Interviewer: The target is a DUF6314 domain-containing protein from Paracoccus, possibly just one domain of it: MELHDLLTGEWRFGRHASSGERFDGTARFSPMPGGALHYHEQGRITFQNGGSSTFFRDYIYIIRDNLLTVQFQDGRLFHQVALDRHGDEWTGAGHHLCVADDYATTYLIAPGRLRITHDVAGPKKAYRLETEYRCAG

The starting design is a 67-residue minibinder: LKEIDEVYIVPEEDLEELLKFLRMMLPGYYIYPLKSLKRKGVYVVFVSKYNLSPERLIENLKEVEFN

In silico complex, binder last:
């Protein structure tokens, strides 16, 4: 199954920050002209003290062969990852520098399953966000 | 929305905790807490890679709340 088909559709996710915050929500990858996918997620973050906030964000996913390019809605680059196929699973990681911080994004993409991990390491901080998705429908 | 990467909607009592989280996680971003135009005691928080003018922030706030 190709990456576009694996991603397209509705997802539910849980996300955990290394600092202890929890996120729950839904996401959707919707076809766009030219084979790109519009990604929309919305949900709720819950803080350690019990408070919460709702949130939403949007990205554009561009898929060319095994290369995944993710942009903010205005076309600015967020990250880019080359993926390797292993049976029904695609995996890969990419790095980019933002000022002094090393940003690493790791993907696992398979039928009905998506995992995205962000690892940030810099002189003043280190954190990890891990999001686990399952098909909603 | 124009030049906005993430949007949070948060009760005033939880705003400080949200801002602490965002500043820790997103140090290269501008974070703009704005009082809701519709709901007393609620903030809309914009996260952006761009340094936004007050005019742009108000424009985005109206779009979020009155679309």
């Amino acid at each position: 199954m190709e990456l576009h088909d694996l991603l397209t559709g509705e997802w539910r996710f849980g996300r955990h920050a290394s600092s202890g915050e929890r996120f729950d929500g839904t996401a959707r990858f919707s076809p766009m002209p030219g084979g790109a996918l519009h990604y929309h997620e919305q949900g709720r973050i819950t803080f350690q003290n019990g408070g919460s906030s709702t949130f939403f964000r949007d990205y554009i996913y561009i898929i060319r062969d095994n290369l995944l390019t993710v942009q903010f809605q205005d076309g600015r680059l967020f990250h880019q990852v080359a993926l390797d196929r292993h049976g029904d699973e695609w995996t890969g990681a990419g790095h980019h520098l933002c000022v002094a911080d090393d940003y690493a994004t790791t993907y696992l993409i398979a039928p009905g399953r998506l995992r995205i991990t962000h690892d940030v390491a810099g002189p003043k901080k280190a954190y990890r966000l891990e999001t686990e998705y399952r098909c909603a429908g | 929305l124009k030049e906005i990467d993430e949007v949070y909607i948060v009760p005033e009592e939880d705003l400080e905790e949200l801002l602490k989280f965002l500043r820790m996680m997103l140090p290269g971003y501008y974070i703009y807490p704005l009082k809701s135009l519709k709901r007393k005691g609620v903030y809309v928080v914009f996260v952006s890679k761009y340094n936004l003018s007050p005019e742009r922030l108000i424009e985005n706030l109206k779009e979020v709340e009155f679309n």

Where do they meet?

Designer: The binder's first strand pairs with the target strand carrying T54 and F56. Its first helix lies across the target's F23, I45 and F47 and reaches Y127 and L129. All these structures are computed, and the binding outcomes are predictions from them, not measurements. Each step is compared with the template, the best design so far.

Interviewer: Is binding gained or reduced with L18F?

Designer: Greatly reduced, the prediction says. L18, in the first helix, rests against the target's F47, but with phenylalanine there is no reliable bound pose. The larger ring probably doesn't fit, and leucine stays.

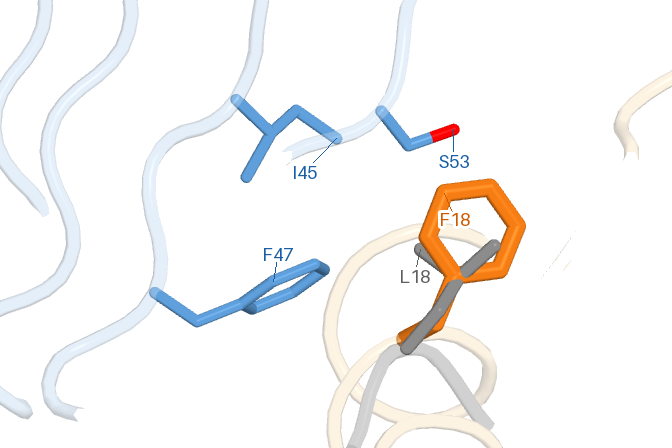
L18F beside target I45, F47 and S53, with the old side chain gray, the new one orange and target residues blue. Only one of the repeated predictions is pictured each time, with dashes for its possible hydrogen bonds; the description keeps to bonds found in a majority of the models.

Interviewer: Tell me if M24R compromises binding.

Designer: It doesn't; it strengthens predicted binding. Methionine in the first helix touches the target's S19, whereas the arginine makes a backbone hydrogen bond to the target's K125. Binder I9 also gains a backbone hydrogen bond to target T54. A long polar side chain may suit this polar patch better. R24 enters the template.

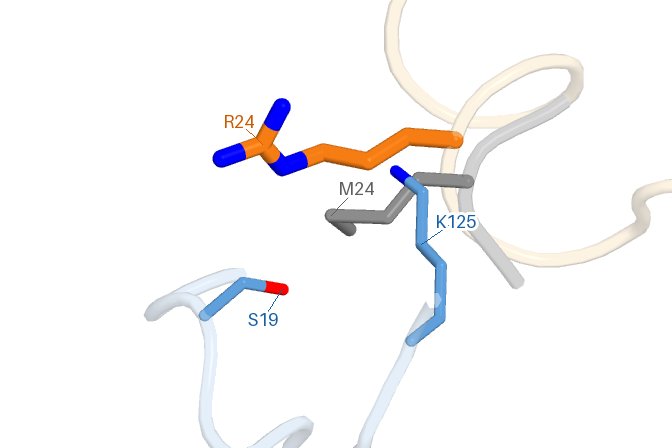
M24R with target S19 and K125.

Interviewer: How is the thermodynamic favourability of binding affected by P54R?

Designer: It is predicted to be essentially unaffected. Neither residue makes lasting contact with the target from this spot in the second helix, and proline stays.

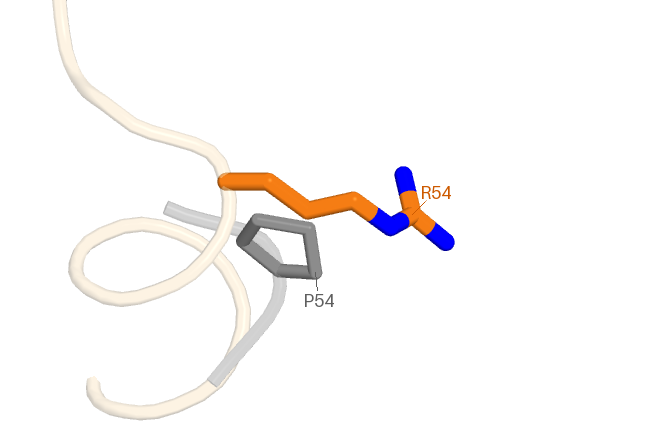
P54R, with no target residue near enough to draw.

Interviewer: Is binding gained or reduced with Y8W?

Designer: Gained, in the model. Both rings reach from the first strand to the target's I45 and F55, and the broader tryptophan may cover that hydrophobic patch better. Elsewhere, binder K49 gains contact with target R76 and binder Y50 hydrogen-bonds to target D74, while I9 loses its newly gained bond. W8 is carried forward.

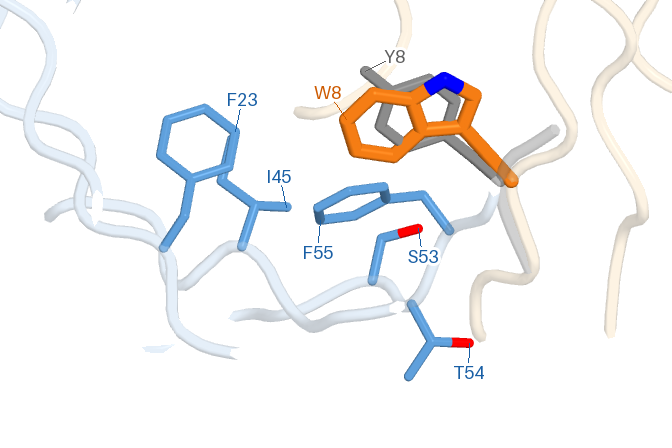
Y8W with target F23, I45, S53, T54 and F55.

Interviewer: Tell me if D14N compromises binding.

Designer: No, predicted binding is intact. Either residue, early in the first helix, touches the target's G51 and hydrogen-bonds to its S52 backbone, so the charge seems dispensable. The template keeps D14.

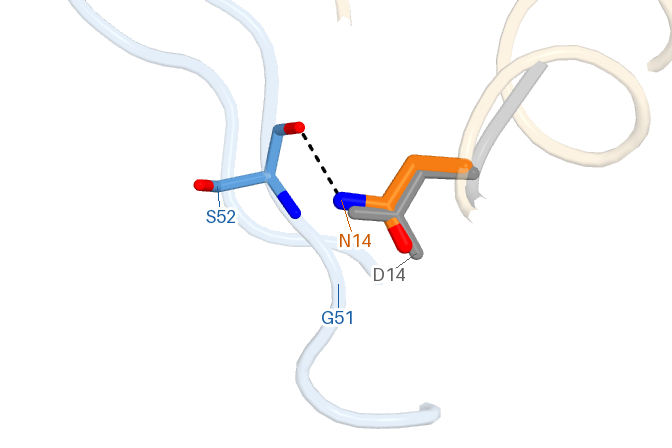
D14N with target G51 and S52.

Interviewer: What does L26F do to the favourability of binding?

Designer: It goes down sharply in the prediction. Neither residue at this loop position steadily touches the target, though binder Y50 loses its hydrogen bond to target D74. The contacts don't explain so large a drop; perhaps the ring disturbs the binder's own packing. Leucine stays.

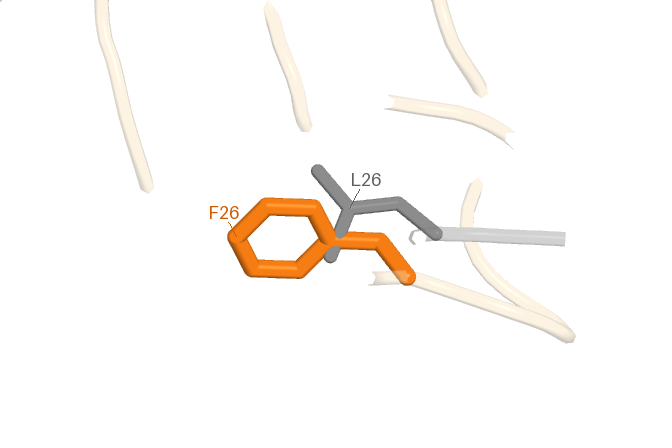
L26F, with no target residue close enough to show.

Interviewer: Is binding gained or reduced with K40P?

Designer: Neither; it's predicted to be about the same. This loop position has no persistent target contact before or after, and the template keeps lysine.

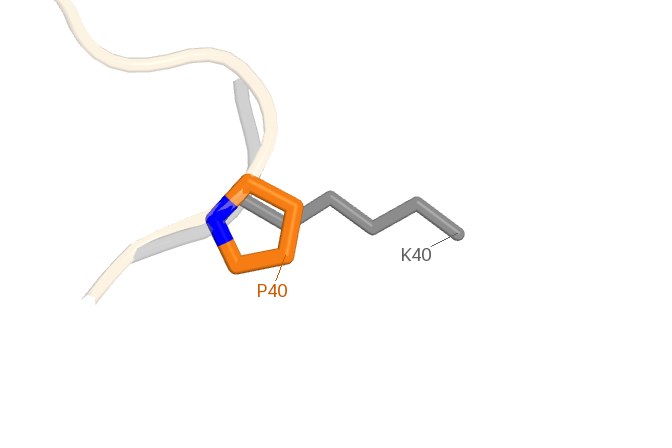
K40P, with no target residue within drawing range.

Interviewer: Tell me if V7E compromises binding.

Designer: Yes, predicted binding is severely compromised. V7, in the first strand, pairs backbone to backbone with the target's F56 and also packs against it. With glutamate, the binder can't be placed confidently. A charge beside that aromatic ring is probably costly, and glutamate favours strands less than valine does. V7 stays.

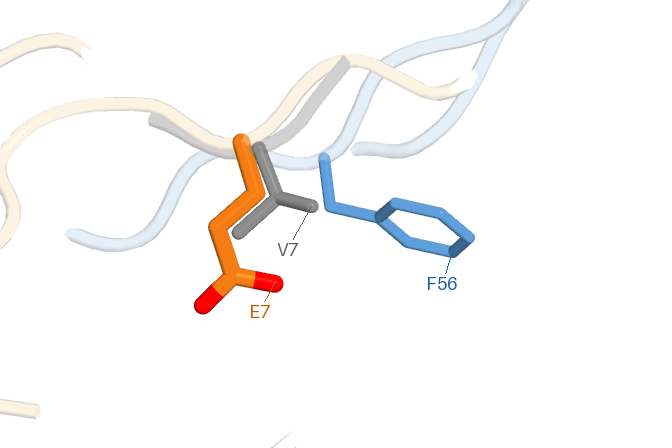
V7E with target F56.

Interviewer: How is the favourability of binding affected by L1A+L18P+M25G+P27F?

Designer: It is predicted to fall steeply. In the template, loop residues L1 and P27 touch target F56 and K125 respectively, and L18 meets target F47 and S53. Helical M25 lies against target Y127 and L129, with backbone hydrogen bonds to K125 and Y127. The variant has no dependable pose. Proline and glycine may destabilise the helix, but no single substitution can be blamed, and none is kept.

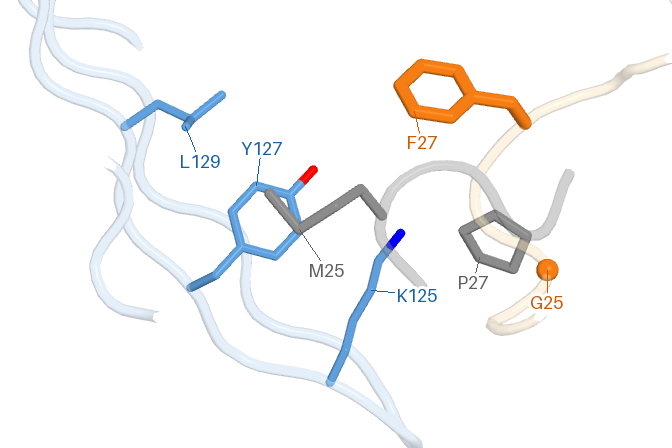
M25G and P27F laid onto the earlier design's pose, with target K125, Y127 and L129.

Interviewer: Is binding gained or reduced with E6Y+L18I+F21W+R24Y?

Designer: Reduced, by prediction. On the strand, Y6 trades a salt bridge with target R57 for packing against F55 and R57. In the helix, I18 keeps leucine's partners, while W21 gains a hydrogen bond to target E21 but leaves target F47. R24, which in the current template hydrogen-bonds to target S19 and forms a salt bridge with target E21, becomes a tyrosine resting on target K125.

Other contacts shift too, with binder I9 and V10 letting go of target S53. The lost salt bridges may matter, but the effects can't be separated. The template stands.

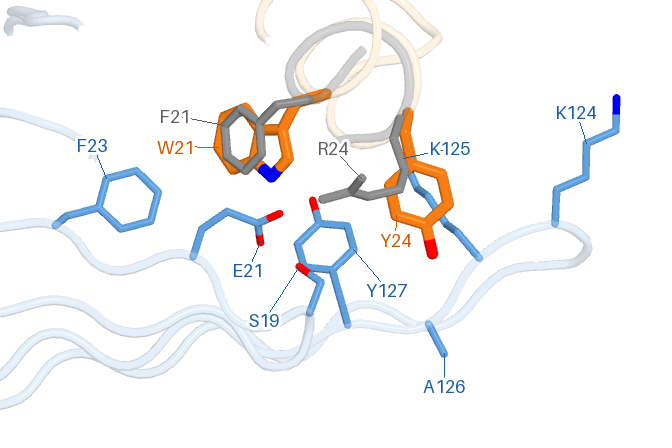
F21W and R24Y with target residues including S19, E21, F23, K125 and Y127.

Interviewer: Tell me if R39E compromises binding.

Designer: No, modelled binding is about the same. Neither charge engages the target steadily from this loop, and arginine stays.

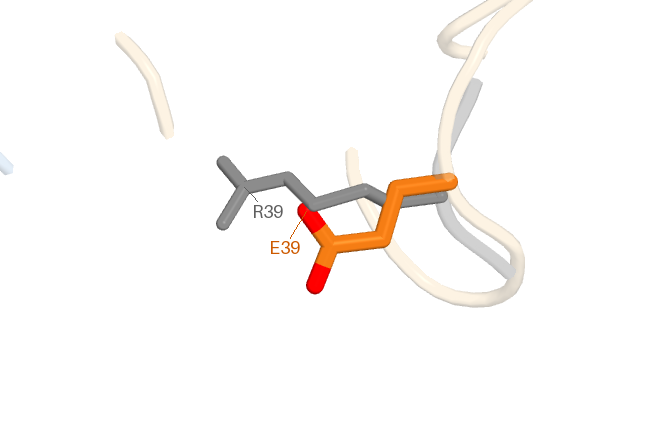
R39E, with no target residue near enough to draw.

Interviewer: And how does R39T affect favourability?

Designer: It is essentially unaffected in the prediction. Threonine also lacks a lasting target contact, which suggests this position has little role in recognition. The template is unchanged.

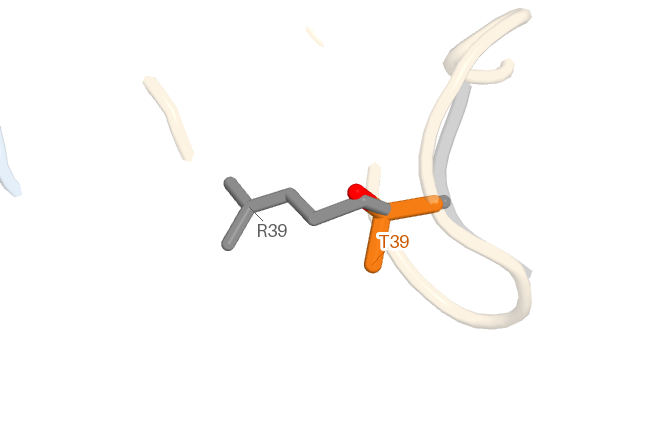
R39T, with no target residue close enough to show.

Interviewer: Is binding gained or reduced with F21M?

Designer: Reduced, according to the model. The binder's F21 spans the target's E21, F23, I45 and F47, while methionine reaches only E21 and F23. Among other shifts, binder R24 loses its bond to target S19, and binder M25 leaves target L129. A phenyl ring seems to match this largely hydrophobic surface better than a flexible chain, and F21 stays.

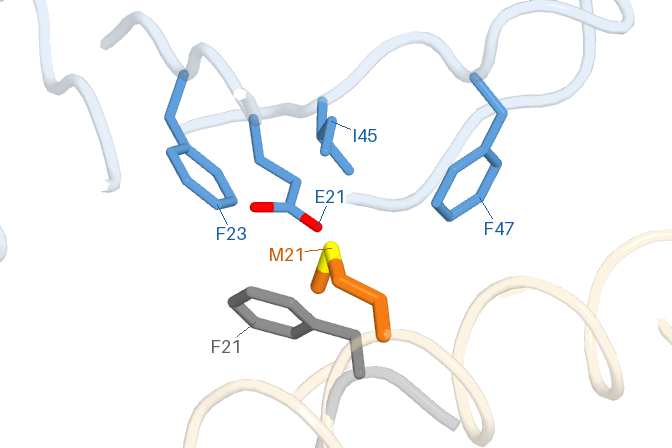
F21M with target E21, F23, I45 and F47.

Interviewer: Tell me if W8Y+I9F+D14N+E63K compromises binding.

Designer: It doesn't; binding is predicted to strengthen. On the strand, F9 keeps the backbone hydrogen bonds to target S53 and T54 and adds packing against target F56. Y8 and N14 retain their predecessors' contacts, and position 63, in the second helix, has no steady contact either way. Binder E17 also now touches target N49. The new aromatic contact is a plausible cause, but I9F isn't tested alone. All four enter the template.

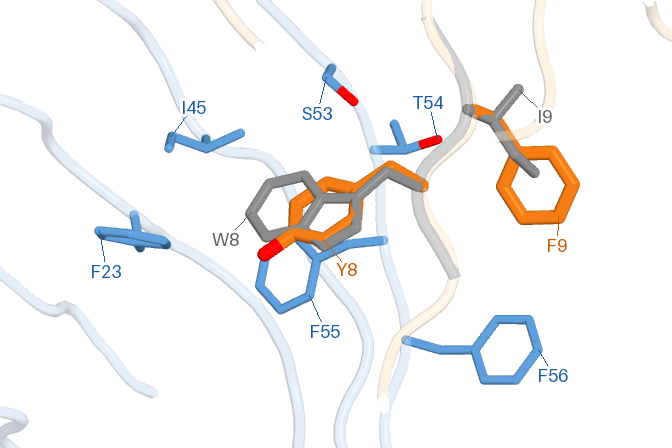
W8Y and I9F with target F23, I45 and S53 through F56.

Interviewer: How is the thermodynamic favourability of binding affected by E17K?

Designer: It is predicted to stay level. This helix position still touches target F47, and lysine swaps packing against target N49 for hydrogen bonds to the backbone of N49 and G50. Binder M25 loses its bond to target Y127, so gains and losses may cancel. E17 stays.

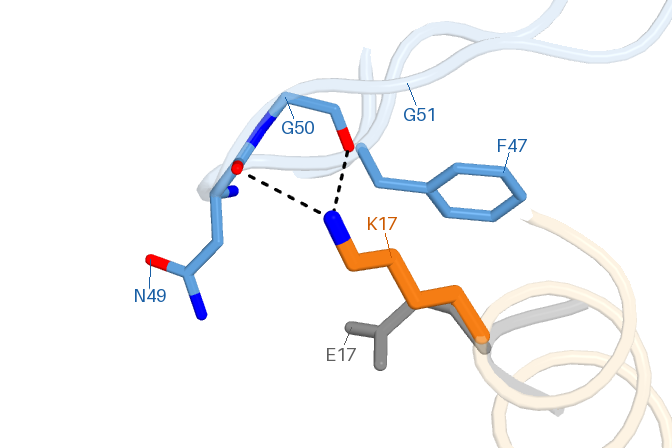
E17K with target F47, N49, G50 and G51.

Interviewer: Is binding gained or reduced with D5K?

Designer: Neither; computed binding hardly moves. Both residues touch target F72 from the first strand. Lysine brings a positive charge near target R57, apparently at little cost, perhaps because it is flexible. The template keeps D5.

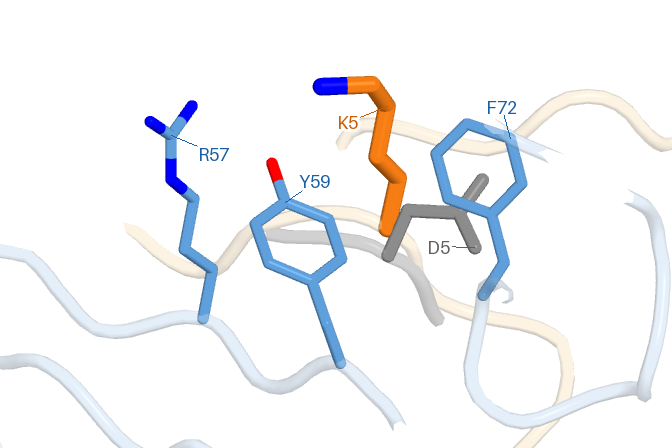
D5K with target R57, Y59 and F72.

Interviewer: Tell me if L18Y compromises binding.

Designer: Yes, heavily, in the prediction. Leucine sits against target F47 and S53, whereas tyrosine leaves no trustworthy pose. As with phenylalanine, the ring is probably too bulky, and it isn't kept.

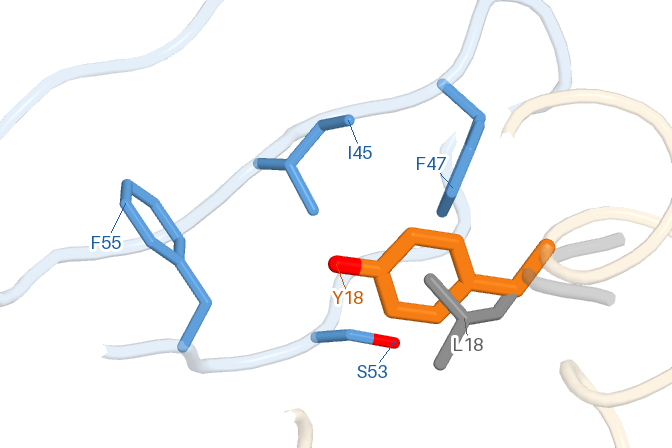
L18Y with target I45, F47, S53 and F55.

Interviewer: What happens to the favourability of binding with L18V?

Designer: It goes down in the model. Valine still touches target F47 but no longer reaches S53. Binder F9 also loses its bond to target S53, and binder E17 its contact with target N49. Valine may be too short, and its branching suits helices less well. Leucine stays.

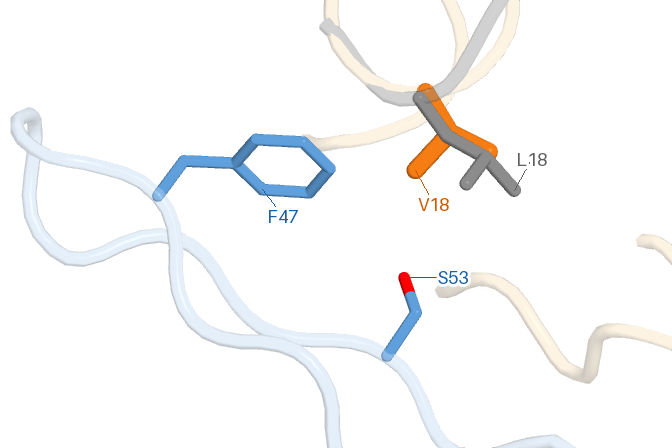
L18V with target F47 and S53.

Interviewer: Which design comes out best overall?

Designer: The one carrying I9F+D14N+M24R+E63K, with position 8 back at tyrosine. It is predicted to bind far better than the start, with a confidently modelled interface. Its sequence is: LKEIDEVYFVPEENLEELLKFLRRMLPGYYIYPLKSLKRKGVYVVFVSKYNLSPERLIENLKKVEFN

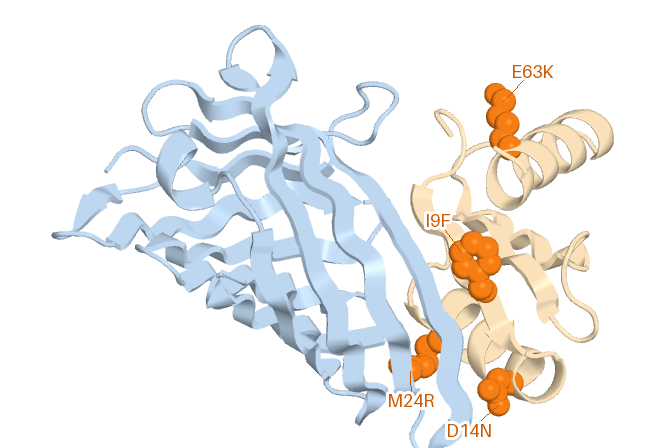
The whole final complex, with the target pale blue, the binder pale orange and side chains that differ from the start as orange spheres.

Interviewer: So what does this target want from a binder?

Designer: The predictions favour a strand that pairs with the target's T54 and F56 and covers the hydrophobic surface nearby. On the binder, that means valine at 7, an aromatic at 8 over target I45 and F55, and possibly phenylalanine at 9 against target F56.

In the helix, they favour leucine at 18 against target F47 and S53, phenylalanine at 21 across target F23, I45 and F47, and arginine at 24 beside target S19 and E21. The best model also keeps binder E6 paired with target R57 and binder M25 on target Y127 and L129, though neither is tested alone.

Binder positions 5, 14, 17, 39, 40 and 54 tolerate the substitutions tried. The predictions argue against glutamate at 7, aromatic rings or the shorter valine at 18, methionine at 21, phenylalanine at 26, and probably helix-breaking residues along the binding helix.